# Shaping a minibinder against a bacterial nucleotidyl transferase domain

A phenylalanine, flanked in its helix by an isoleucine and an arginine, was the landmark of this site on a bacterial polymerase nucleotidyl transferase domain-containing protein. The binder was a 63-residue miniprotein with three helices. Every structure and outcome described here was predicted by computer, and none was measured.

Target sequence: MKDKNEIITFLKAHKEEMQKKYGLRKIGVFGSYVRGDAKKDSDIDIAVEMNEEHIFRNFFALEQYLRENLKTNVDLGIESSIKPYVKKHILEEIIYV

Starting binder: SVKEIIKKILEIAKALGDPATIKMMEELDKEPEDSYTDEDIEWLKRLHKKMERRLRRWRRRYR

Folding the sequences together gives this model.
């Protein structure tokens, strides 16, 4: 099972690639993997901002890329679409790379 | 049909207040019916199930 630091190291190392290939603008990790209470079946919670051009195709491709490279299911969400009451809790723990 | 799945996802996204999903589905809905790949269909089916789970959790919370 990957830990928080391994996930962050991967995201940092590949951020430029994701920006160029998928229109990534911002990316952060939150949830159980950041809190340290992830179980082996837990999804990695990732929040992103993305360019609006071809957003469906880029979002789909980015989710698949992350899942394949992190070898764990990823729950990818667009930060600006997260409801305010949920977003407050996410912002307290999110680690941007 | 693919367009039916898109419409179902749109209804759920509007109920949940998810503007990014609304935008994604509206952009995808503009494509011709015959342009959707098998990969698109499979991804949409997974998204639809995820959105249904989110909606059910929301409704149970306010019973």
């Amino acid at each position: 099972m990957k830990d928080k630091n391994e996930i962050i190291t991967f995201l940092k190392a590949h951020k430029e690639e994701m920006q160029k290939k998928y229109g990534l603008r911002k990316i952060g990790v939150f949830g159980s993997y950041v809190r340290g209470d992830a179980k082996k079946d837990s999804d990695i919670d990732i929040a992103v901002e993305m360019n609006e051009e071809h957003i469906f195709r880029n979002f789909f491709a980015l989710e698949q890329y992350l899942r394949e490279n992190l070898k764990t299911n990823v729950d990818l969400g667009i930060e600006s679409s997260i409801k305010p009451y949920v977003k407050k809790h996410i912002l307290e723990e999110i680690i941007y790379v | 049909s693919v367009k039916e799945i898109i419409k179902k996802i749109l209804e759920i996204a509007k109920a949940l207040g998810d503007p990014a999903t609304i935008k994604m589905m509206e952009e995808l809905d503009k494509e011709p019916e015959d342009s959707y790949t098998d990969e698109d269909i499979e991804w949409l089916k997974r998204l639809h199930k995820k959105m249904e789970r989110r909606l059910r959790r929301w409704r149970r919370r306010y019973r």

Each mutant was made from, and compared with, the best design so far, called the baseline. All changes were in the binder, which began without a reliably predicted position on the target.

## The binder's second and third helices

A20T/R54H ranked worse than the baseline. It put a branched, polar threonine in helix 2 and replaced an arginine in helix 3 with a shorter, mostly neutral histidine. Neither design had a dependable pose, so contacts could not explain the drop.

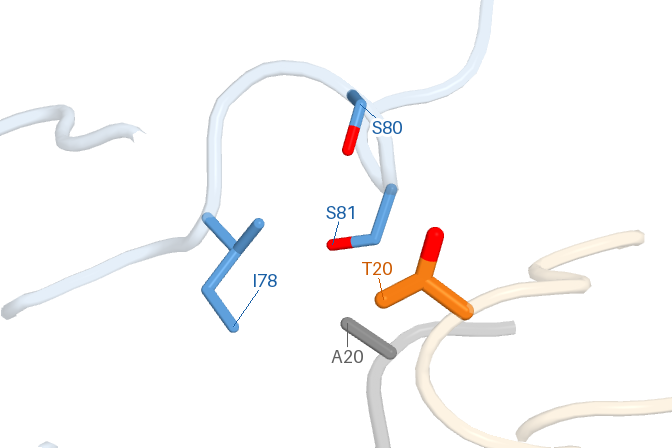
A20T is shown with the old side chain in gray, the new one in orange, and target residues Ile78, Ser80 and Ser81 in blue. Each close-up shows one of several predicted models, with close polar atoms joined by dashes; the text counts only contacts that most of the models share.

A20L/R54P scored about level with the baseline and was not kept. The larger Leu20 rested against the target's Glu52 and Ile78, while Pro54 made no consistent contact. Proline tends to disrupt helices, so its cost may have offset any gain in packing.

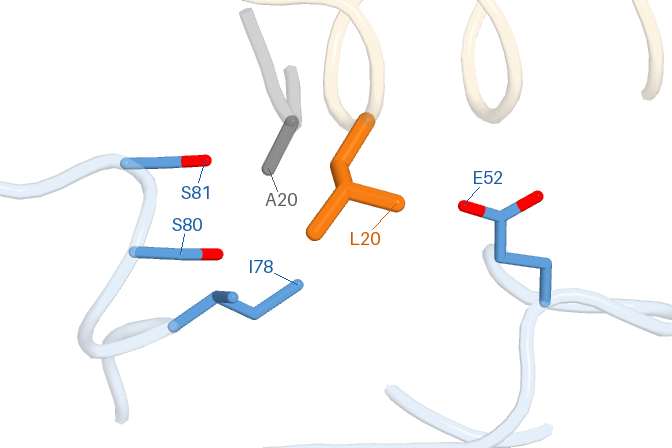
A20L is shown with target residues Glu52, Ile78, Ser80 and Ser81.

E31R/D40A was predicted to be harmful. It reversed a charge in the loop after helix 2 and removed an acid from helix 3. The more positive binder still had no settled placement, leaving the cause unknown.

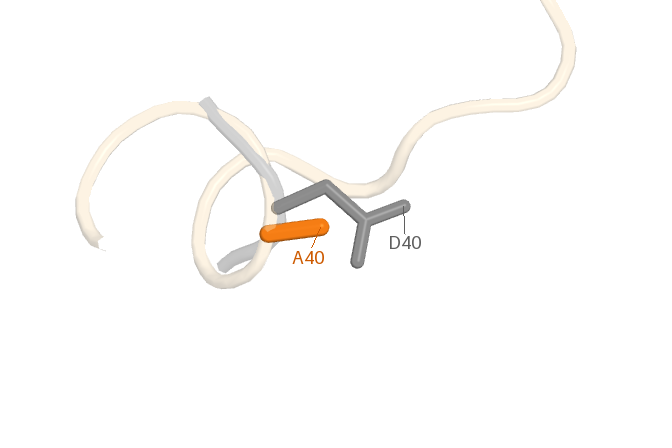
D40A is shown with the old binder laid onto the new pose and no target residue near enough to draw.

L28M/D40E was predicted to be harmless but no improvement, and the baseline stayed. Both changes were conservative, keeping position 28 in helix 2 hydrophobic and position 40 acidic. The pose remained uncertain.

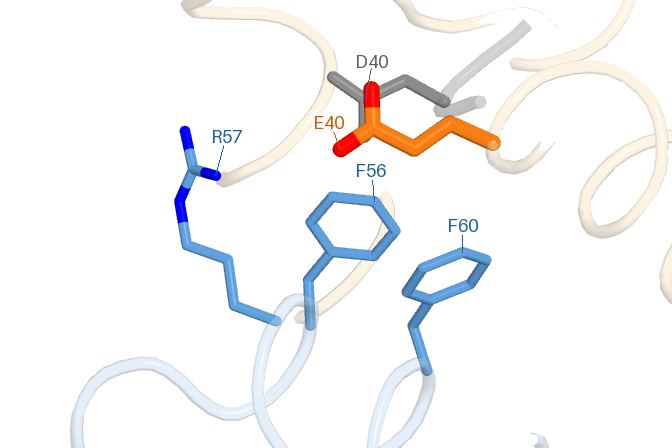
D40E appears with the target's Phe56, Arg57 and Phe60.

M24G/R54Q scored below the baseline. Glycine removed a hydrophobic side chain and may have loosened helix 2, while glutamine took a positive charge from helix 3. No trustworthy contacts were available to support either explanation.

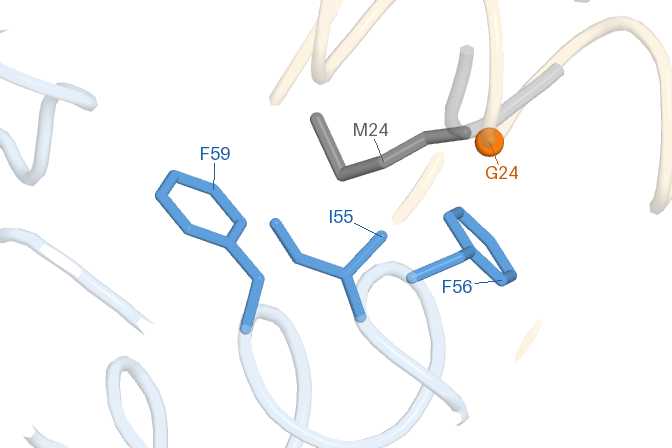
M24G appears with the target's Ile55, Phe56 and Phe59.

D18L/E27L ranked worse. Leucines replaced two acids, one in the loop before helix 2 and one within that helix. The extra hydrophobic surface did not produce a well-defined complex.

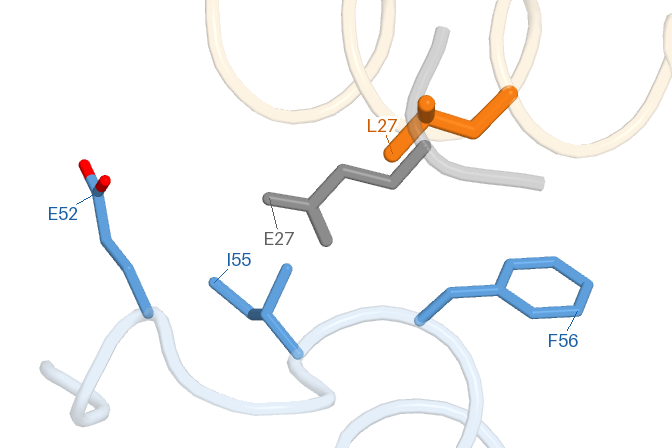
E27L is drawn with target residues Glu52, Ile55 and Phe56.

For P19L/A20L/E27F, the predicted effect was harmful. All three changes added nonpolar bulk to helix 2, yet the placement stayed unresolved, and the packing seen earlier for Leu20 could not be confirmed.

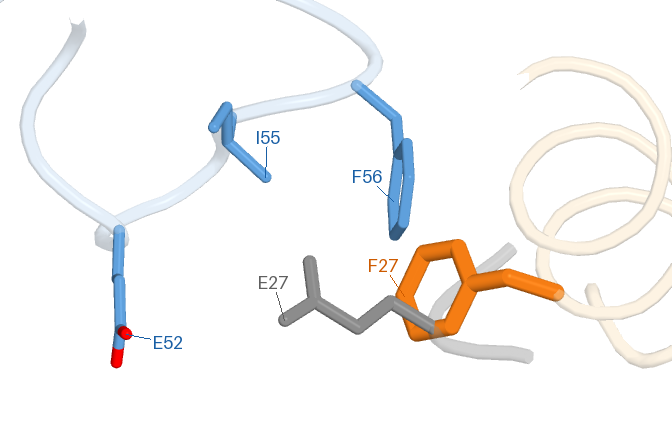
E27F is drawn with target residues Glu52, Ile55 and Phe56.

E27D/D40S scored below the baseline. The acid at position 27 became shorter, and the one at 40 gave way to a small hydroxyl side chain. Aspartate favors helices less than glutamate, but without a reliable pose this was only a possible cause.

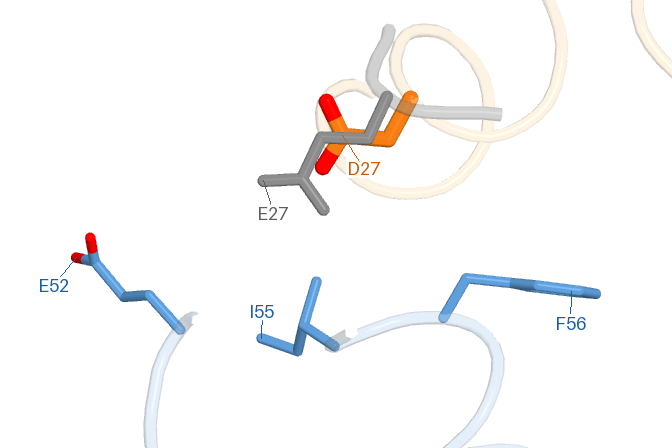
E27D is drawn with target residues Glu52, Ile55 and Phe56.

L28V/D40L ranked far better and became the baseline. The binder now took a defined position, with Val28 against the target's Phe56 and Leu40 against both Phe56 and Phe60. Leucine can cover aromatic rings without the cost of stripping water from a charge, which plausibly helped at this stage. The changes came together, however, so neither could be credited alone.

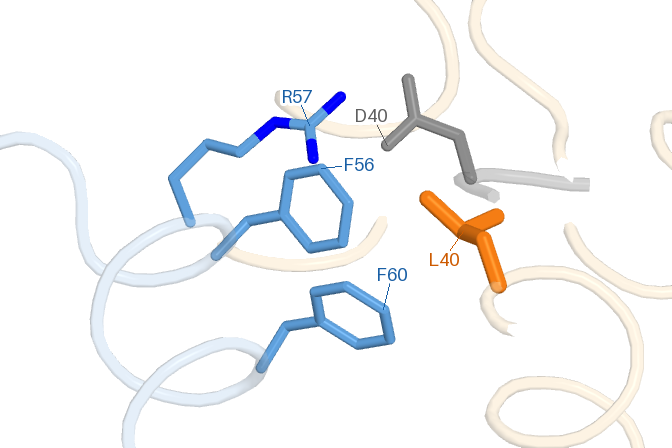
D40L is shown with the target's Phe56, Arg57 and Phe60.

## Polar and charged positions along the interface

D18Y/R53N scored far below the new baseline. The binder's Asp18 had touched and hydrogen-bonded to the target's Ser81, whereas the bulky Tyr18 lay against Glu79. Position 53 in helix 3 made no lasting contact in either form.

Elsewhere, binder Met24 gained packing with target Ile78, but binder Glu31 lost its contact with Phe56 and its salt bridge to Arg57, and binder Arg46 left Arg67. This suggested a shift across the interface, perhaps because the short aspartate had helped position the binder.

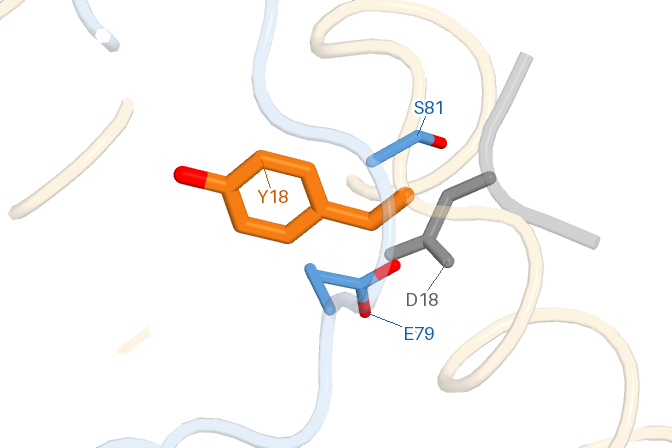
D18Y is shown with target residues Glu79 and Ser81.

K23I/R54E was predicted to be harmful. In helix 2, the long Lys23 had reached the target's Glu52 and Ile55, but the branched Ile23 reached only Ile55. Binder Arg54 had grazed target Ser81, and Glu54 found no regular partner. The binder's Glu31 and Arg46 also lost their packing against Phe56 and Arg67, respectively, so several small losses may have added up.

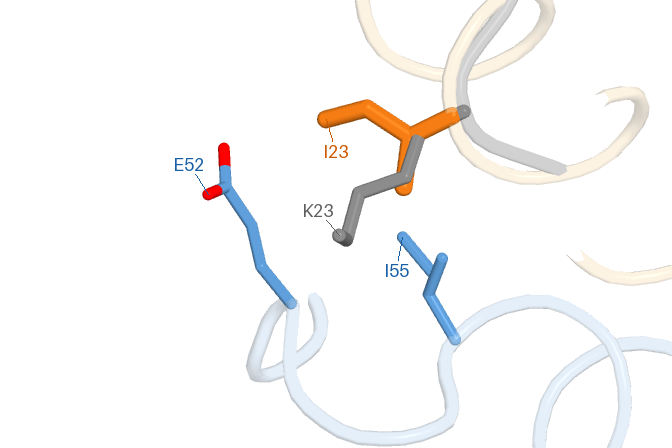
K23I appears with the target's Glu52 and Ile55.

With V28I/E31R, the design ranked far worse and lost its defined pose. Val28 and Glu31 had both touched the target's Phe56, and Glu31 had formed a salt bridge with Arg57. An arginine facing that arginine would be expected to repel it, consistent with the earlier mutant containing E31R. The extra bulk of Ile28 could also have contributed.

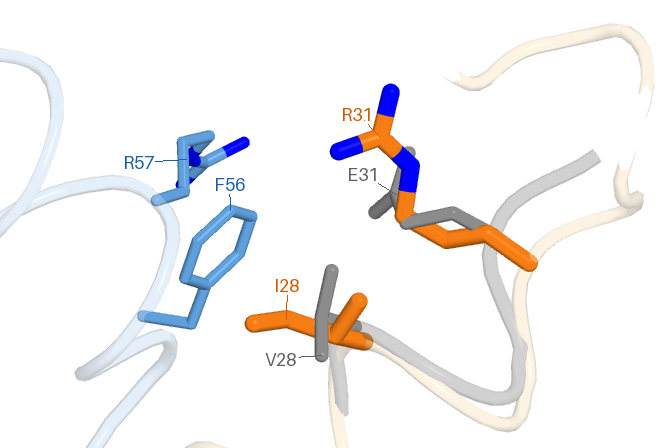
V28I and E31R appear with the target's Phe56 and Arg57.

E27Q/W58E was predicted to be helpful, and both changes were carried forward. Gln27 did what the glutamate had done, lying against the target's His54 and Phe56 and hydrogen-bonding to the backbone of Ile55 and Phe56. A neutral amide of similar length may have been easier to bury there. Near the end of helix 3, Glu58 hydrogen-bonded to the target's Tyr85, where Trp58 had offered packing. Either change could have supplied the gain.

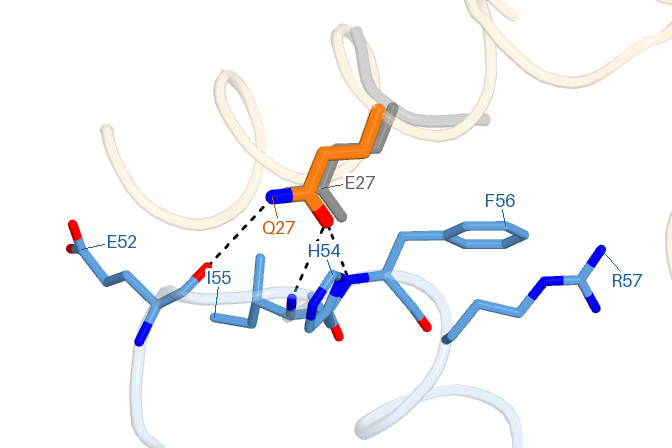
E27Q is drawn with target residues Glu52, His54, Ile55, Phe56 and Arg57.

## Around the target's aromatic side chains

K23L/V28L/W43N scored above the baseline and replaced it. Leu23 touched the target's Glu52 and Ile55, whereas the lysine in this baseline had touched only Ile55. Position 28 returned to its original leucine and stayed on Phe56. In helix 3, Trp43 had covered the target's Phe56, Phe59 and Phe60 and hydrogen-bonded to Glu63, while the smaller Asn43 kept only Phe56 and Phe60.

Around these changes, binder Met25 and Leu44 moved into contact with Phe56, and the backbone of binder Ser35 gained a hydrogen bond to Arg57. Binder Gln27 gave up its packing with His54 and Phe56 and its bond to the Phe56 backbone. Removing the large indole may have let the helices close around Phe56, although no mutant isolated that effect.

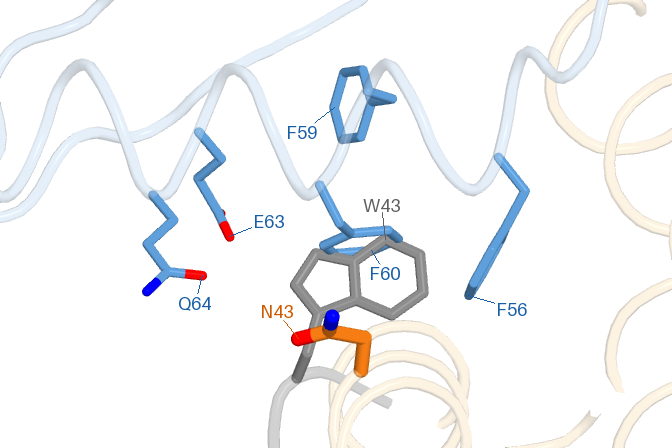
W43N is drawn with target residues Phe56, Phe59, Phe60, Glu63 and Gln64.

D29G/L40D ranked about the same and was not adopted. Position 29 in helix 2 had no persistent target contact before or after. Leu40 had lain against the target's Phe56 and Arg57, and Asp40 formed a salt bridge with Arg57 instead. That ion pair may have compensated for the lost packing and for two other losses, binder Ser35's backbone bond to Arg57 and binder Leu47's contact with Phe56. In this more developed interface, Leu40 appeared dispensable.

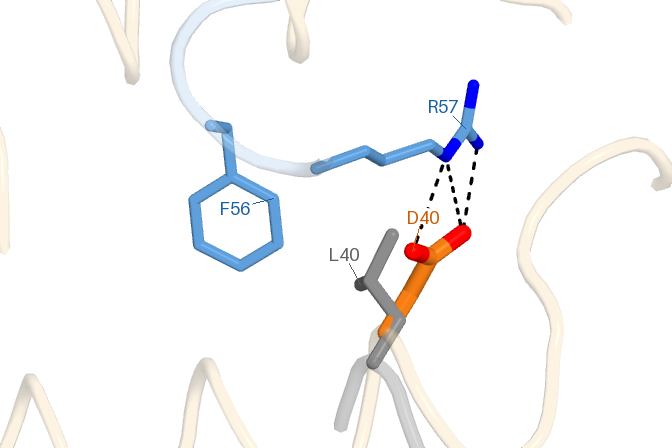
L40D is shown with the target's Phe56 and Arg57.

P19L/L44M was predicted to be very harmful. Pro19, at the start of helix 2, had rested on the target's Ser80, and Leu19 kept no stable contact. Met44 still touched target Phe56, as Leu44 had. Proline often suits the first turn of a helix, so losing its rigidity and its contact was a plausible cause, though the more flexible methionine might also have fitted less well.

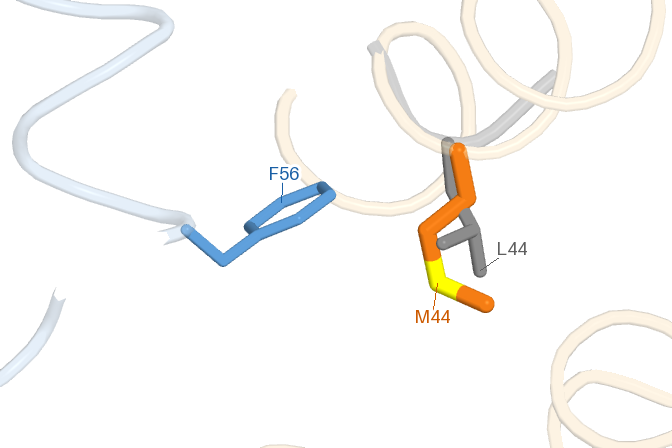
L44M is shown with the target's Phe56.

L28A/E58I ranked far worse. Ala28 still reached the target's Phe56, but with much less side chain, and Ile58 replaced the hydrogen bond to Tyr85 with nonpolar contact. Binder Leu44 lost Phe56, binder Arg46 lost Phe60, and binder Ser35 lost its backbone bond to Arg57.

There were gains too, as binder Met24 met Ile78 and binder Gln27 recovered its His54 packing and its bond to the Phe56 backbone. Thinner coverage of the phenylalanines, the missing bond to Tyr85, or both probably outweighed them.

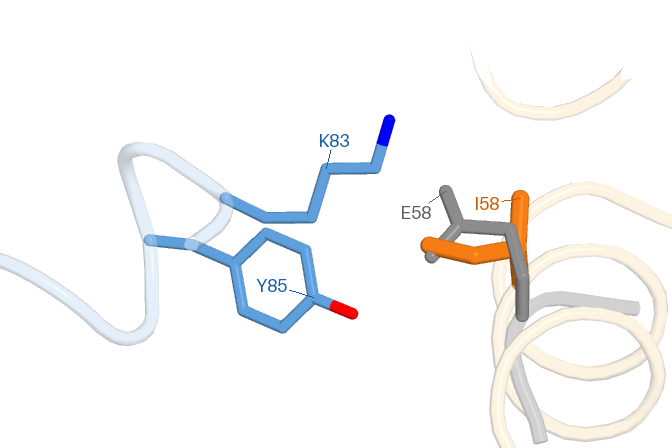
E58I appears with target residues Lys83 and Tyr85.

## What the target wanted from a binder

The best design was the baseline established by K23L/V28L/W43N. It differed from the start by K23L/E27Q/D40L/W43N/W58E, ranked far better, and had a confidently predicted interface.

Final binder: SVKEIIKKILEIAKALGDPATILMMEQLDKEPEDSYTDELIENLKRLHKKMERRLRRERRRYR

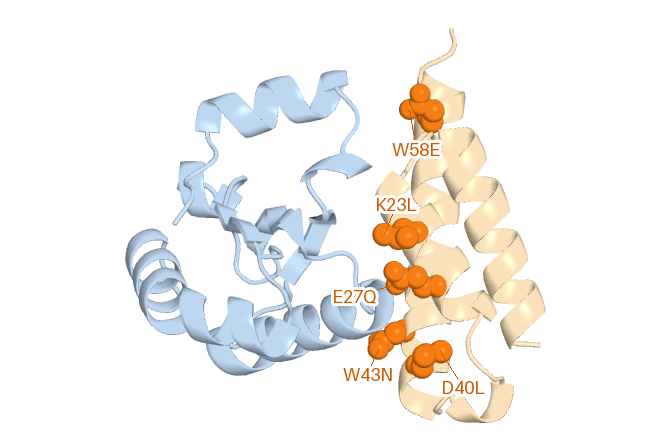
The final complex is shown with the target in pale blue, the binder in pale orange, and side chains that differ from the start as orange spheres.

The predictions favored a hydrophobic cradle for the target's Phe56, built from binder Met24, Met25, Leu28, Leu40, Leu44 and Leu47. Beside it, Leu23 covered target Ile55, and a compact Asn43 was enough against Phe56 and Phe60. Position 40 also tolerated an aspartate paired with Arg57 once the cradle had formed.

Around that center, they favored matched polar partners: an acid at binder position 31 and Ser35 for Arg57, glutamine at 27 for the backbone near Ile55, aspartate at 18 for Ser81, and glutamate at 58 for Tyr85. Binder Pro19 and Ala20 rested on Ser80 and Ile78. Binder Arg46 and Lys50 formed salt bridges with Glu63 and Asp75, although neither was ever varied.

The predictions disfavored mutants with arginine at 31, bulky replacements for Asp18 or Pro19, very small residues at 24 or 28, or hydrophobic residues at 27. Since every mutant combined changes, these preferences remained inferences. Overall, the models favored enclosing Phe56 with aliphatic side chains while preserving the hydrogen bonds and salt bridges on either side.